Reworking a minibinder for a Devosia YbjN domain-containing protein

The target is a YbjN domain-containing protein from Devosia: MKLSSILAGSALAVVLATTAQAQTLLKGSDTAEILNIARGYGAATLTTNSAGDPEISGKINGISYYVYFMNCTDNETCADLNFYLGFLDLKPSLEKINSWNYDKRFSRAYIDQDGDAGVEMDVDLEHGVSPEFLDDQFSIWNQVVKQFSEHVGYK

The starting minibinder is: MRRRREEEIMRIIFKLFRKADEEGEEAALEYIEQHLKPKYSPEDVEEMKEAVRKAVESGIFSV

Folding the sequences together gives this model.
């Protein structure tokens, strides 16, 4: 059928239009898109803290975590993200925490001021990042949440 | 760069949210009274309690 061949040529032009979107960079002001990425890894909601800055409350494998939007101007132009997971009254040894930091990349774990386990990951958004880059950061965080929780004996 | 006091309080509040989600609001408030009140200012303790109450009221961790 001649119509099928003509449509193939038109589809090529449409593909070129979509490649322009693939060059769009995400910054901290792109809260809806960042939330959409988080939702690829479990339930997530966008909230605001008492200072008016955005935050994402999420769950990965039933484990709650937070994404803080950091270094914000006018509560919306935020320079970086801080991924956080902490466990009230879960108090591993310093040796246990050090073994995580020695063996694992991309995160930092610690014992906080109350002796509780915590782990964080920071992602710089100052100059914009591709959506694929940010999705990879959430993919890394997905593994951190699962593995750190097991490492410190939460699940 | 030093961790600011505000960040410390945010982290404590997050940990309390987990306790409230898993064991209920009263368990988290009791934990604040028993374990955090001796260590933190009255202003910080009140902020922690208010945050827990608001989170439970809003259903932020009900999924």
């Amino acid at each position: 059928m001649k119509l099928s061949s003509i449509l193939a040529g038109s589809a090529l032009a449409v593909v070129l239009a979509t490649t322009a979107q693939a060059q769009t960079l995400l910054k901290g002001s792109d809260t809806a898109e960042i939330l959409n990425i988080a939702r690829g890894y479990g339930a997530a909601t966008l909230t605001t803290n008492s200072a008016g800055d955005p935050e994402i409350s999420g769950k990965i494998n039933g484990i709650s975590y937070y994404v803080y939007f950091m270094n914000c101007t006018d509560n919306e132009t935020c320079a970086d993200l801080n991924f956080y997971l902490g466990f009230l009254d879960l108090k591993p040894s310093l040796e246990k925490i050090n073994s995580w930091n020695y063996d694992k990349r991309f995160s930092r774990a610690y014992i906080d001021q109350d002796g509780d386990a915590g782990v964080e990951m920071d992602v710089d958004l100052e100059h914009g990042v591709s959506p694929e880059f940010l999705d990879d950061q959430f993919s890394i965080w997905n593994q951190v949440v699962k593995q750190f929780s097991e490492h410190v004996g939460y699940k | 760069m030093r961790r600011r006091r505000e960040e410390e309080i945010m982290r404590i509040i997050f940990k309390l949210f987990r306790k409230a989600d898993e064991e209920g609001e009263e368990a988290a408030l009791e934990y604040i009274e028993q374990h955090l009140k001796p260590k933190y200012s009255p202003e910080d303790v009140e902020e922690m309690k208010e945050a827990v109450r608001k989170a439970v009221e809003s259903g932020i961790f009900s999924v």

All structures and binding outcomes here are computer predictions, reflecting a model's assessment of the interface rather than any measurement.

Q: The first candidate changes the binder's Leu16 to Glu, Glu22 to Leu and Val63 to Thr. In helix 1, Leu16 grazes target Leu88 and Glu22 hydrogen-bonds to target Tyr154, while the terminal Val63 has no regular partner. Is predicted binding stronger, weaker or unchanged?

A: Far weaker, so the starting design remains the running best. The model cannot place this candidate reliably. Losing Glu22's hydrogen bond or putting a charge at hydrophobic position 16 could be responsible.

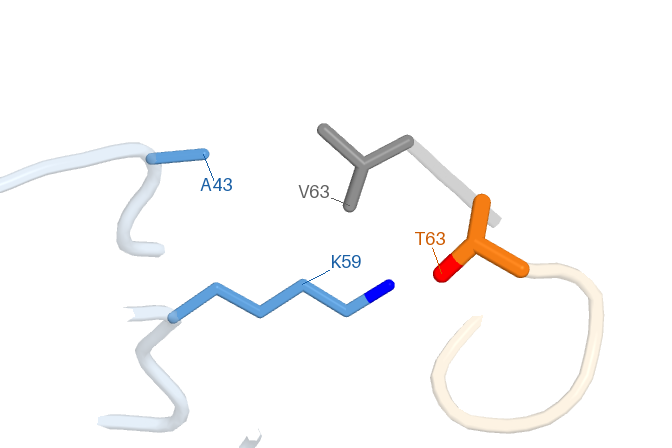
Val63 to Thr, overlaid on the earlier pose near target Ala43 and Lys59, with the old side chain gray, the new one orange and target residues blue. Each close-up shows one of several predicted models, with close polar atoms joined by dashes; a bond that most other predictions lack is treated as absent in the text.

Q: Next come Arg4 to Thr, Glu7 to Asp and Met10 to Tyr. Loop residue Arg4 has no lasting contact. In helix 1, Glu7 brushes target Met70 and Met10 rests on target Tyr68. How does predicted binding shift, if at all?

A: It shifts upward, and all three substitutions carry forward. Tyr10 keeps the Tyr68 contact and hydrogen-bonds to target Ser50, while binder Ser62 settles against target Thr47. Thr4 and Asp7 do not engage the target, so tyrosine's ring and hydroxyl are a plausible explanation, though untested alone.

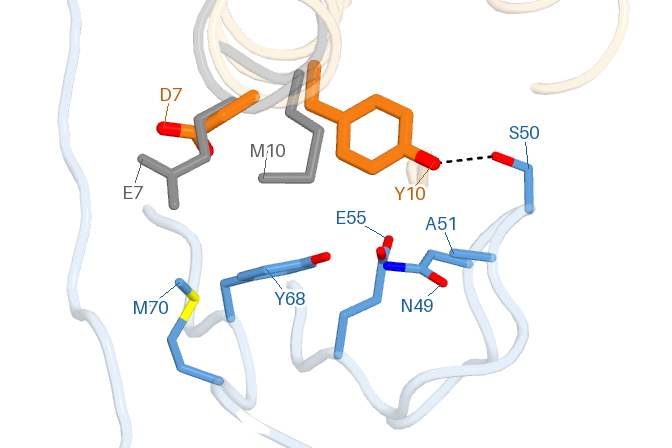
Met10 to Tyr and Glu7 to Asp, near target Ser50, Tyr68 and Met70.

Q: Consider Phe14 to Ala, Arg18 to Lys and Val63 to Ala. In helix 1, Phe14 covers target Ser64, Tyr65, Tyr66 and Tyr84, while Arg18 hydrogen-bonds to the target backbone at Ser64 and Gly86 and leans on Phe87 and Tyr154. Val63's backbone now bonds to target Glu55. Is this candidate predicted to outperform the running best?

A: No, they perform about alike, and nothing is kept. Ala14 still touches target Tyr66 and Tyr84, Lys18 loses the Gly86 bond, and Ala63 disengages. New hydrogen bonds elsewhere may offset the losses.

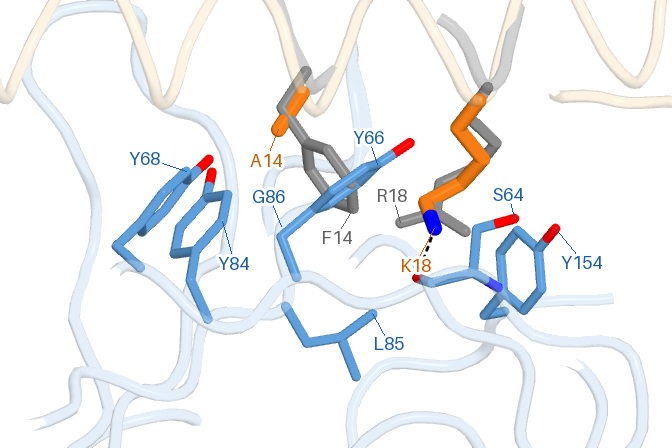
Arg18 to Lys and Phe14 to Ala, near target Ser64, Tyr66, Tyr84 and Gly86.

Q: Tyr10 contacts target Ser50 and Tyr68, Phe17 in helix 1 has no consistent partner, and Val63 bonds to target Glu55. Do Tyr10 to Arg, Phe17 to Leu and Val63 to Ala compromise predicted binding?

A: No, the candidate roughly matches the running best, which stays. Arg10 keeps the Tyr68 contact and trades the Ser50 bond for a salt bridge to target Glu55, possibly an even exchange. Ala63 meets target Tyr66, and Leu17 remains unengaged.

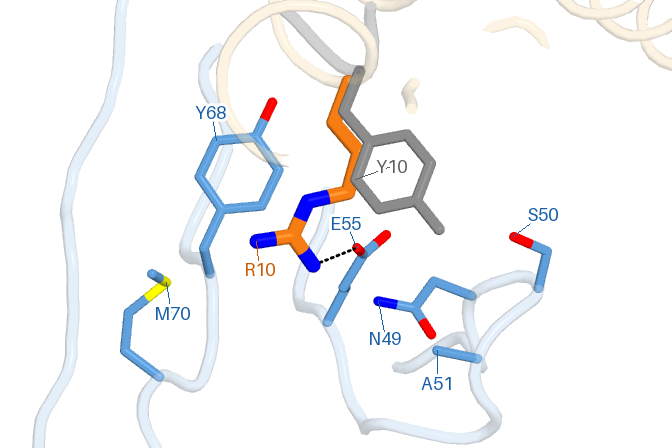
Tyr10 to Arg, near target Ser50, Glu55 and Tyr68.

Q: Take Tyr10 to His, Glu22 to Pro and Phe61 to Asn. The old residues hydrogen-bond to target Ser50, Tyr154 and Ser57 respectively, Phe61 through its backbone in the tail. Which bin fits the prediction: stronger, weaker or no change?

A: Weaker by a wide margin, with no dependable placement. Proline lacks the backbone hydrogen a helix uses and may disturb helix 1, although the other substitutions could contribute.

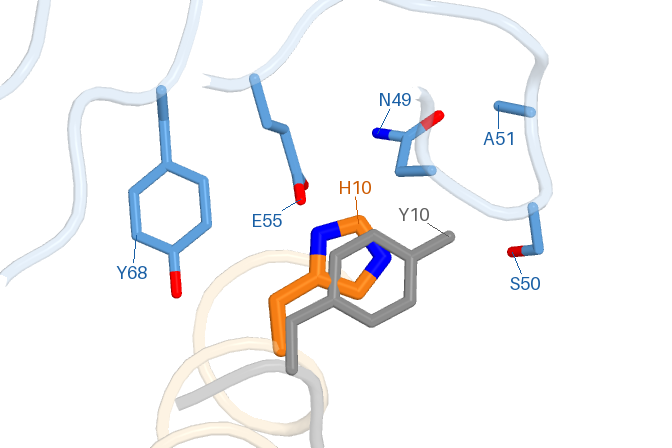
Tyr10 to His, near target Ser50 and Tyr68.

Q: Arg11 in helix 1 salt-bridges target Glu120, bonds to Asn82 and lies against Tyr84. Arg18 holds the target backbone, and Tyr31 in helix 2 touches target Leu88 and Asp89. Which way, if any, do Arg11 to Val, Arg18 to Tyr and Tyr31 to Trp move predicted binding?

A: Sharply downward, leaving the complex uncertain. Valine and tyrosine probably cannot reproduce the arginines' polar networks.

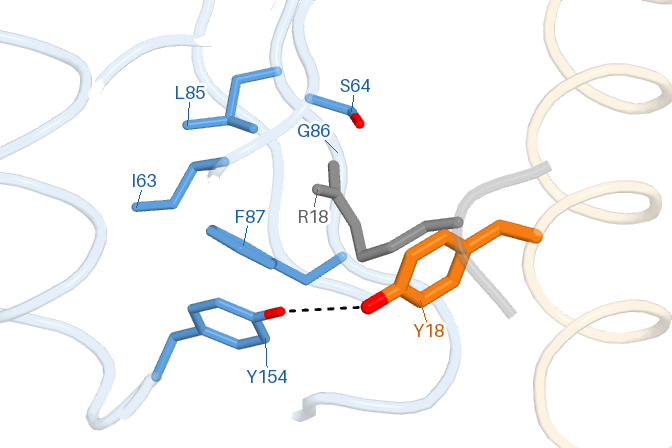
Arg18 to Tyr, near target Ser64, Gly86, Phe87 and Tyr154.

Q: Tyr31 sits against target Leu88 and Asp89, and loop residue Tyr40 both rests on and hydrogen-bonds to target Asp114. With Tyr31 to Ala and Tyr40 to Lys, is the candidate expected to outperform the running best?

A: No, it underperforms badly, and no convincing arrangement emerges. Removing both rings may loosen the hold on two target loops, despite lysine's suitable charge.

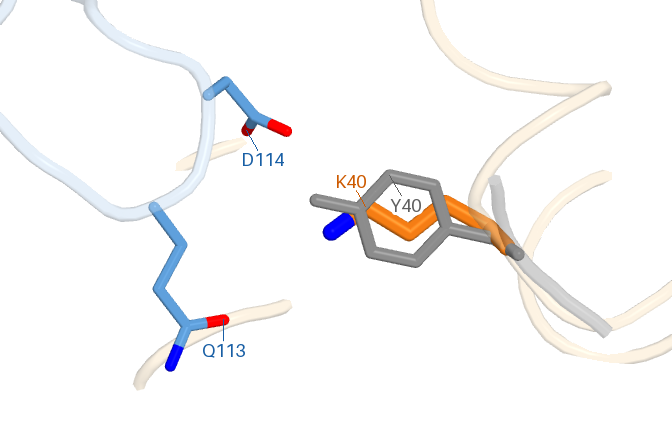
Tyr40 to Lys, near target Gln113 and Asp114.

Q: Arg3, in the opening loop, salt-bridges target Glu120 while sitting near the like charge of target Arg108. Tyr40 bonds to target Asp114. Do Arg3 to Ser and Tyr40 to Phe compromise modelled binding?

A: Yes, severely, and the binder's position becomes unclear. Serine lacks the charge and phenylalanine the hydroxyl, so either loss could matter.

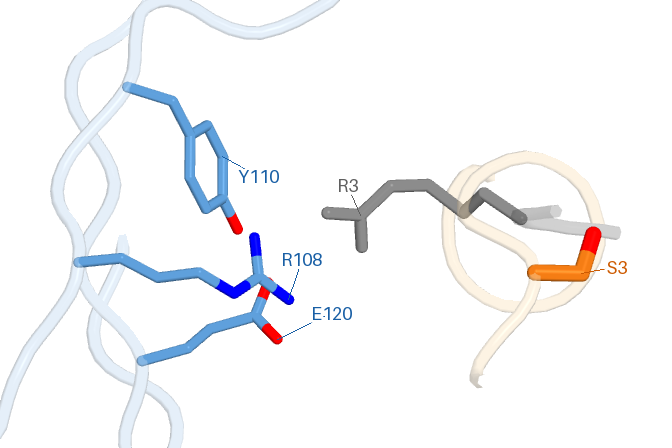
Arg3 to Ser, overlaid on the earlier pose near target Arg108, Tyr110 and Glu120.

Q: In helix 1, Glu6 skims target Ala51, and Ile12 skims target Gln113 and Asp114. Tyr31 contacts target Leu88 and Asp89. Do Glu6 to Lys, Ile12 to Val and Tyr31 to Lys make predicted binding stronger, weaker or unchanged?

A: Weaker. Lys6 and Val12 stay peripheral, and Lys31 keeps the Leu88 contact while salt-bridging Asp89. Binder Arg18 slips off target Tyr154. The added charge pair apparently does not cover the combined costs.

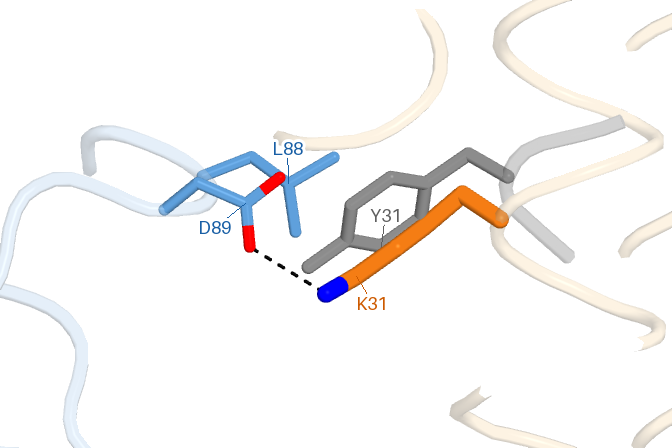
Tyr31 to Lys, near target Leu88 and Asp89.

Q: Tyr10 bonds to target Ser50, Lys39 in helix 2 salt-bridges target Asp114, and Phe61's backbone bonds to target Ser57. How does predicted binding respond to Tyr10 to Trp, Lys39 to Tyr and Phe61 to Leu?

A: It shifts downward. Trp10 leaves target Ser50 and Tyr68 for Asn49, uncharged Tyr39 finds no partner, and Leu61 only brushes target Lys59. The lost polar interactions probably add up.

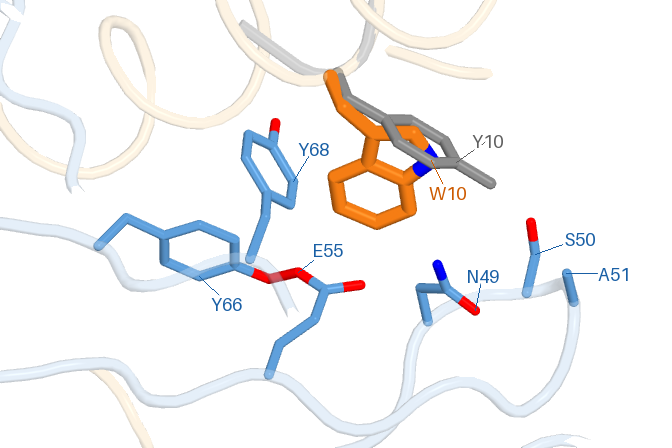
Tyr10 to Trp, near target Asn49, Ser50 and Tyr68.

Q: Lys15 in helix 1 lies along target Gly86, Phe87 and Leu88 and salt-bridges Asp112 and Asp116. Lys39 pairs with target Asp114. Do Lys15 to Ile and Lys39 to Arg outperform the running best in the model?

A: No, the candidate falls far short and has no trustworthy placement. Arginine preserves the charge at 39, so the likelier cause is isoleucine leaving the target's acidic patch without Lys15.

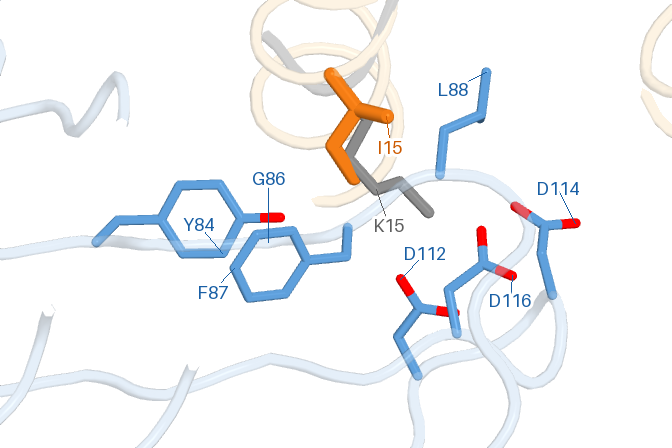
Lys15 to Ile, overlaid on the earlier pose near target Leu88, Asp112 and Asp116.

Q: Lys19 in helix 1 leans on target Leu88, and Tyr40 engages target Asp114. Do Lys19 to Met and Tyr40 to Asn compromise predicted binding?

A: Yes, heavily, and the model cannot settle on a complex. Asparagine may be too short to replace tyrosine. Lys, Phe and Asn at 40 all accompany large drops, though always alongside another substitution.

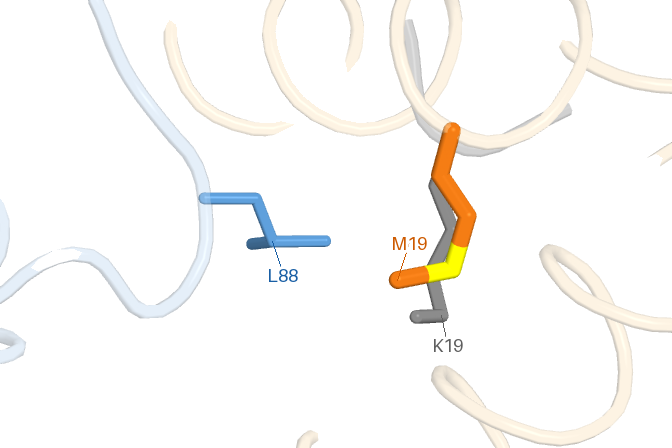
Lys19 to Met, near target Leu88.

Q: Arg3 pairs with target Glu120, Phe14 covers the strands around target Tyr66 and Tyr84, and Glu22 bonds to target Tyr154. Sort the prediction for Arg3 to Asp, Phe14 to Val and Glu22 to Ile: stronger, weaker or no change?

A: Weaker. Asp3 disengages, Ile22 only grazes Tyr154, and Val14 retains Tyr66 and Tyr84. The missing salt bridge and hydrogen bond are plausible causes.

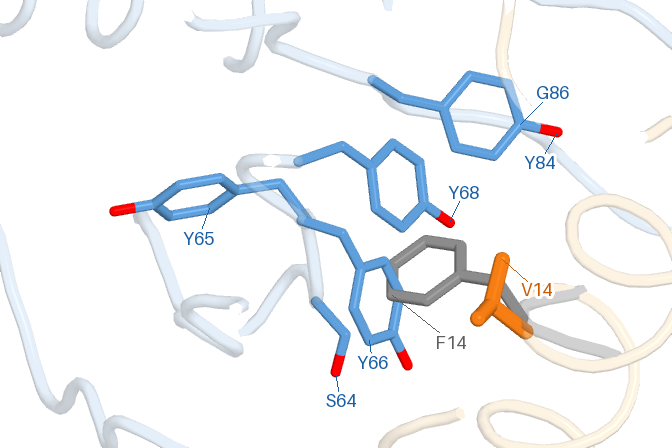
Phe14 to Val, near target Ser64, Tyr66 and Tyr84.

Q: Arg3 has both an attractive neighbor, target Glu120, and a repulsive one, target Arg108. How does Arg3 to Leu alone shift predicted binding, if at all?

A: Downward. Leu3 makes no lasting contact, suggesting that the salt bridge is worth more than the repulsion costs.

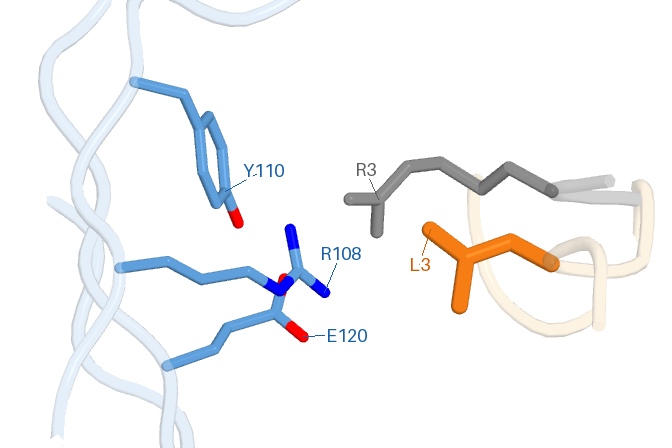
Arg3 to Leu, near target Arg108, Tyr110 and Glu120.

Q: Ser58, in helix 3, has no regular target partner. Is Ser58 to Ile predicted to outperform the running best?

A: No, it underperforms. Ile58 also stays off the target. Binder Ser62 leaves target Thr47, while binder Tyr10 and Tyr40 gain hydrogen bonds, so the contacts do not clearly explain the result.

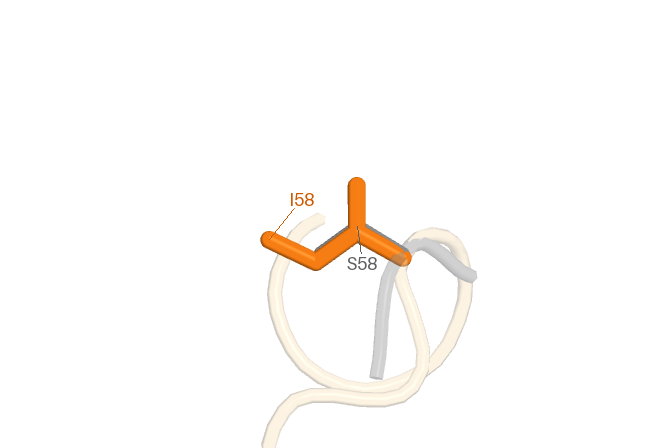
Ser58 to Ile, with no target residue close enough to draw.

Q: Phe14 spans target Ser64, Tyr65, Tyr66 and Tyr84, and Val63's backbone bonds to target Glu55. Do Phe14 to Ala and Val63 to Ala compromise predicted binding?

A: No, they improve it, and both carry forward. Ala14 touches target Tyr66 and Tyr84, and Ala63 meets target Thr45. Binder Tyr10's backbone bonds to target Tyr68, and binder Glu47 to target Ser50. Less bulk may let the binder seat better, though neither substitution is isolated. The same pair only tied when Arg18 to Lys came along, which argues for arginine at 18.

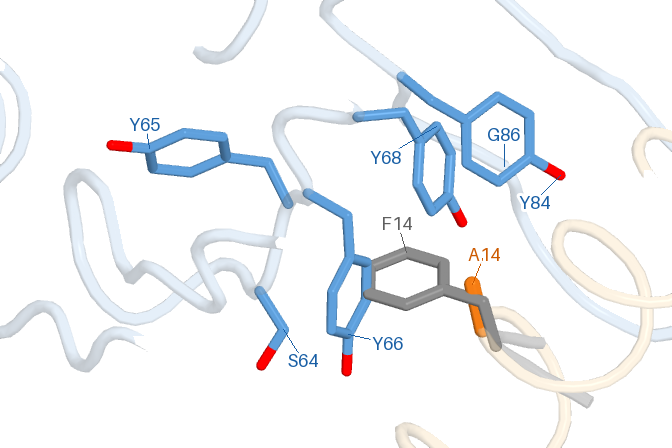
Phe14 to Ala, near target Tyr66, Tyr68 and Tyr84.

Q: Arg3 pairs with target Glu120, Ala14 touches target Tyr66 and Tyr84, and Arg18 bonds to the target backbone. Do Arg3 to Phe, Ala14 to Thr and Arg18 to Glu give stronger, weaker or unchanged predicted binding?

A: Much weaker. Thr14 adds a bond to target Tyr68, Glu18 bonds to target Ser64 and Tyr154, and binder Arg2 finds new salt bridges. However, Phe3 disengages, position 18 loses target Gly86 and Phe87, and binder Tyr10 loses target Ser50 and Ala51. The new contacts appear to be poor replacements.

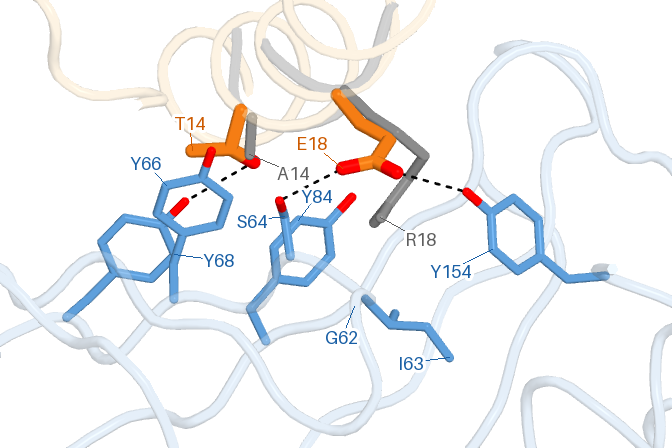
Arg18 to Glu and Ala14 to Thr, near target Ser64, Tyr66, Tyr68 and Tyr154.

Q: In the running best, Phe17 now rests against target Tyr66. Does Phe17 to Asn shift predicted binding, and if so, which way?

A: It shifts upward, and the substitution is kept. Asn17 hydrogen-bonds to Tyr66, and binder Arg18 gains another bond to target Ser64. A compact polar group seems to suit this tyrosine. Leucine, tried earlier in a different background, could offer no such side-chain bond.

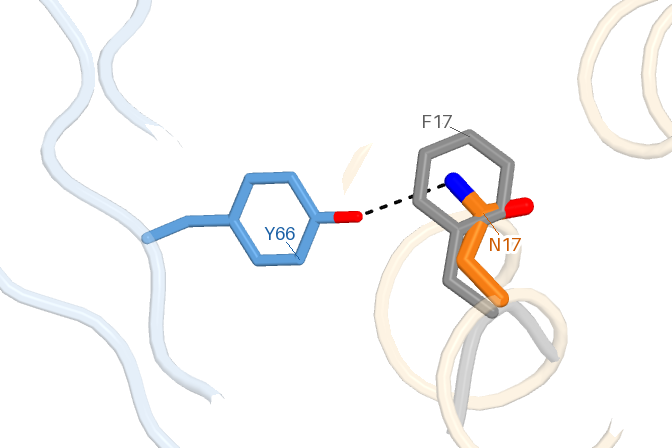
Phe17 to Asn, near target Tyr66.

The overall best design combines Arg4 to Thr, Glu7 to Asp, Met10 to Tyr, Phe14 to Ala, Phe17 to Asn and Val63 to Ala. Its interface is modelled with confidence, and it is predicted to bind far better than the start.

Its sequence is: MRRTREDEIYRIIAKLNRKADEEGEEAALEYIEQHLKPKYSPEDVEEMKEAVRKAVESGIFSA

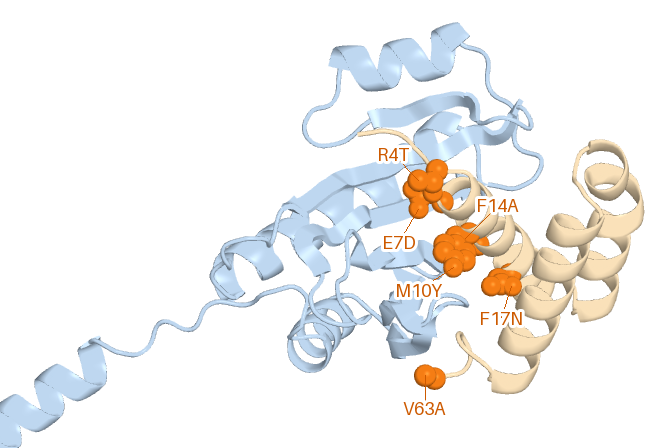
The whole final complex, with the target pale blue, the binder pale orange and side chains that differ from the start as orange spheres.

The predictions favor a binder that meets this target's acidic residues with positive side chains: Arg3 and Arg11 for target Glu120, Lys15 for target Asp112 and Asp116, and Lys39 for target Asp114. Of these, only Arg3 is tested alone. At binder position 18 they prefer arginine even to lysine, probably because its broad tip reaches the target backbone at both Ser64 and Gly86.

Along the target's tyrosine-rich strands, the favored binder has a ring with a hydroxyl at 10, a small side chain at 14 (paired with Ala63) and a compact hydrogen-bonding one at 17. Against the target's loops it retains Glu22, Tyr31 and Tyr40, although that evidence comes from combined substitutions. The predictions argue against stripping the positive charges, replacing Tyr40, or trading polar contacts for hydrophobic bulk.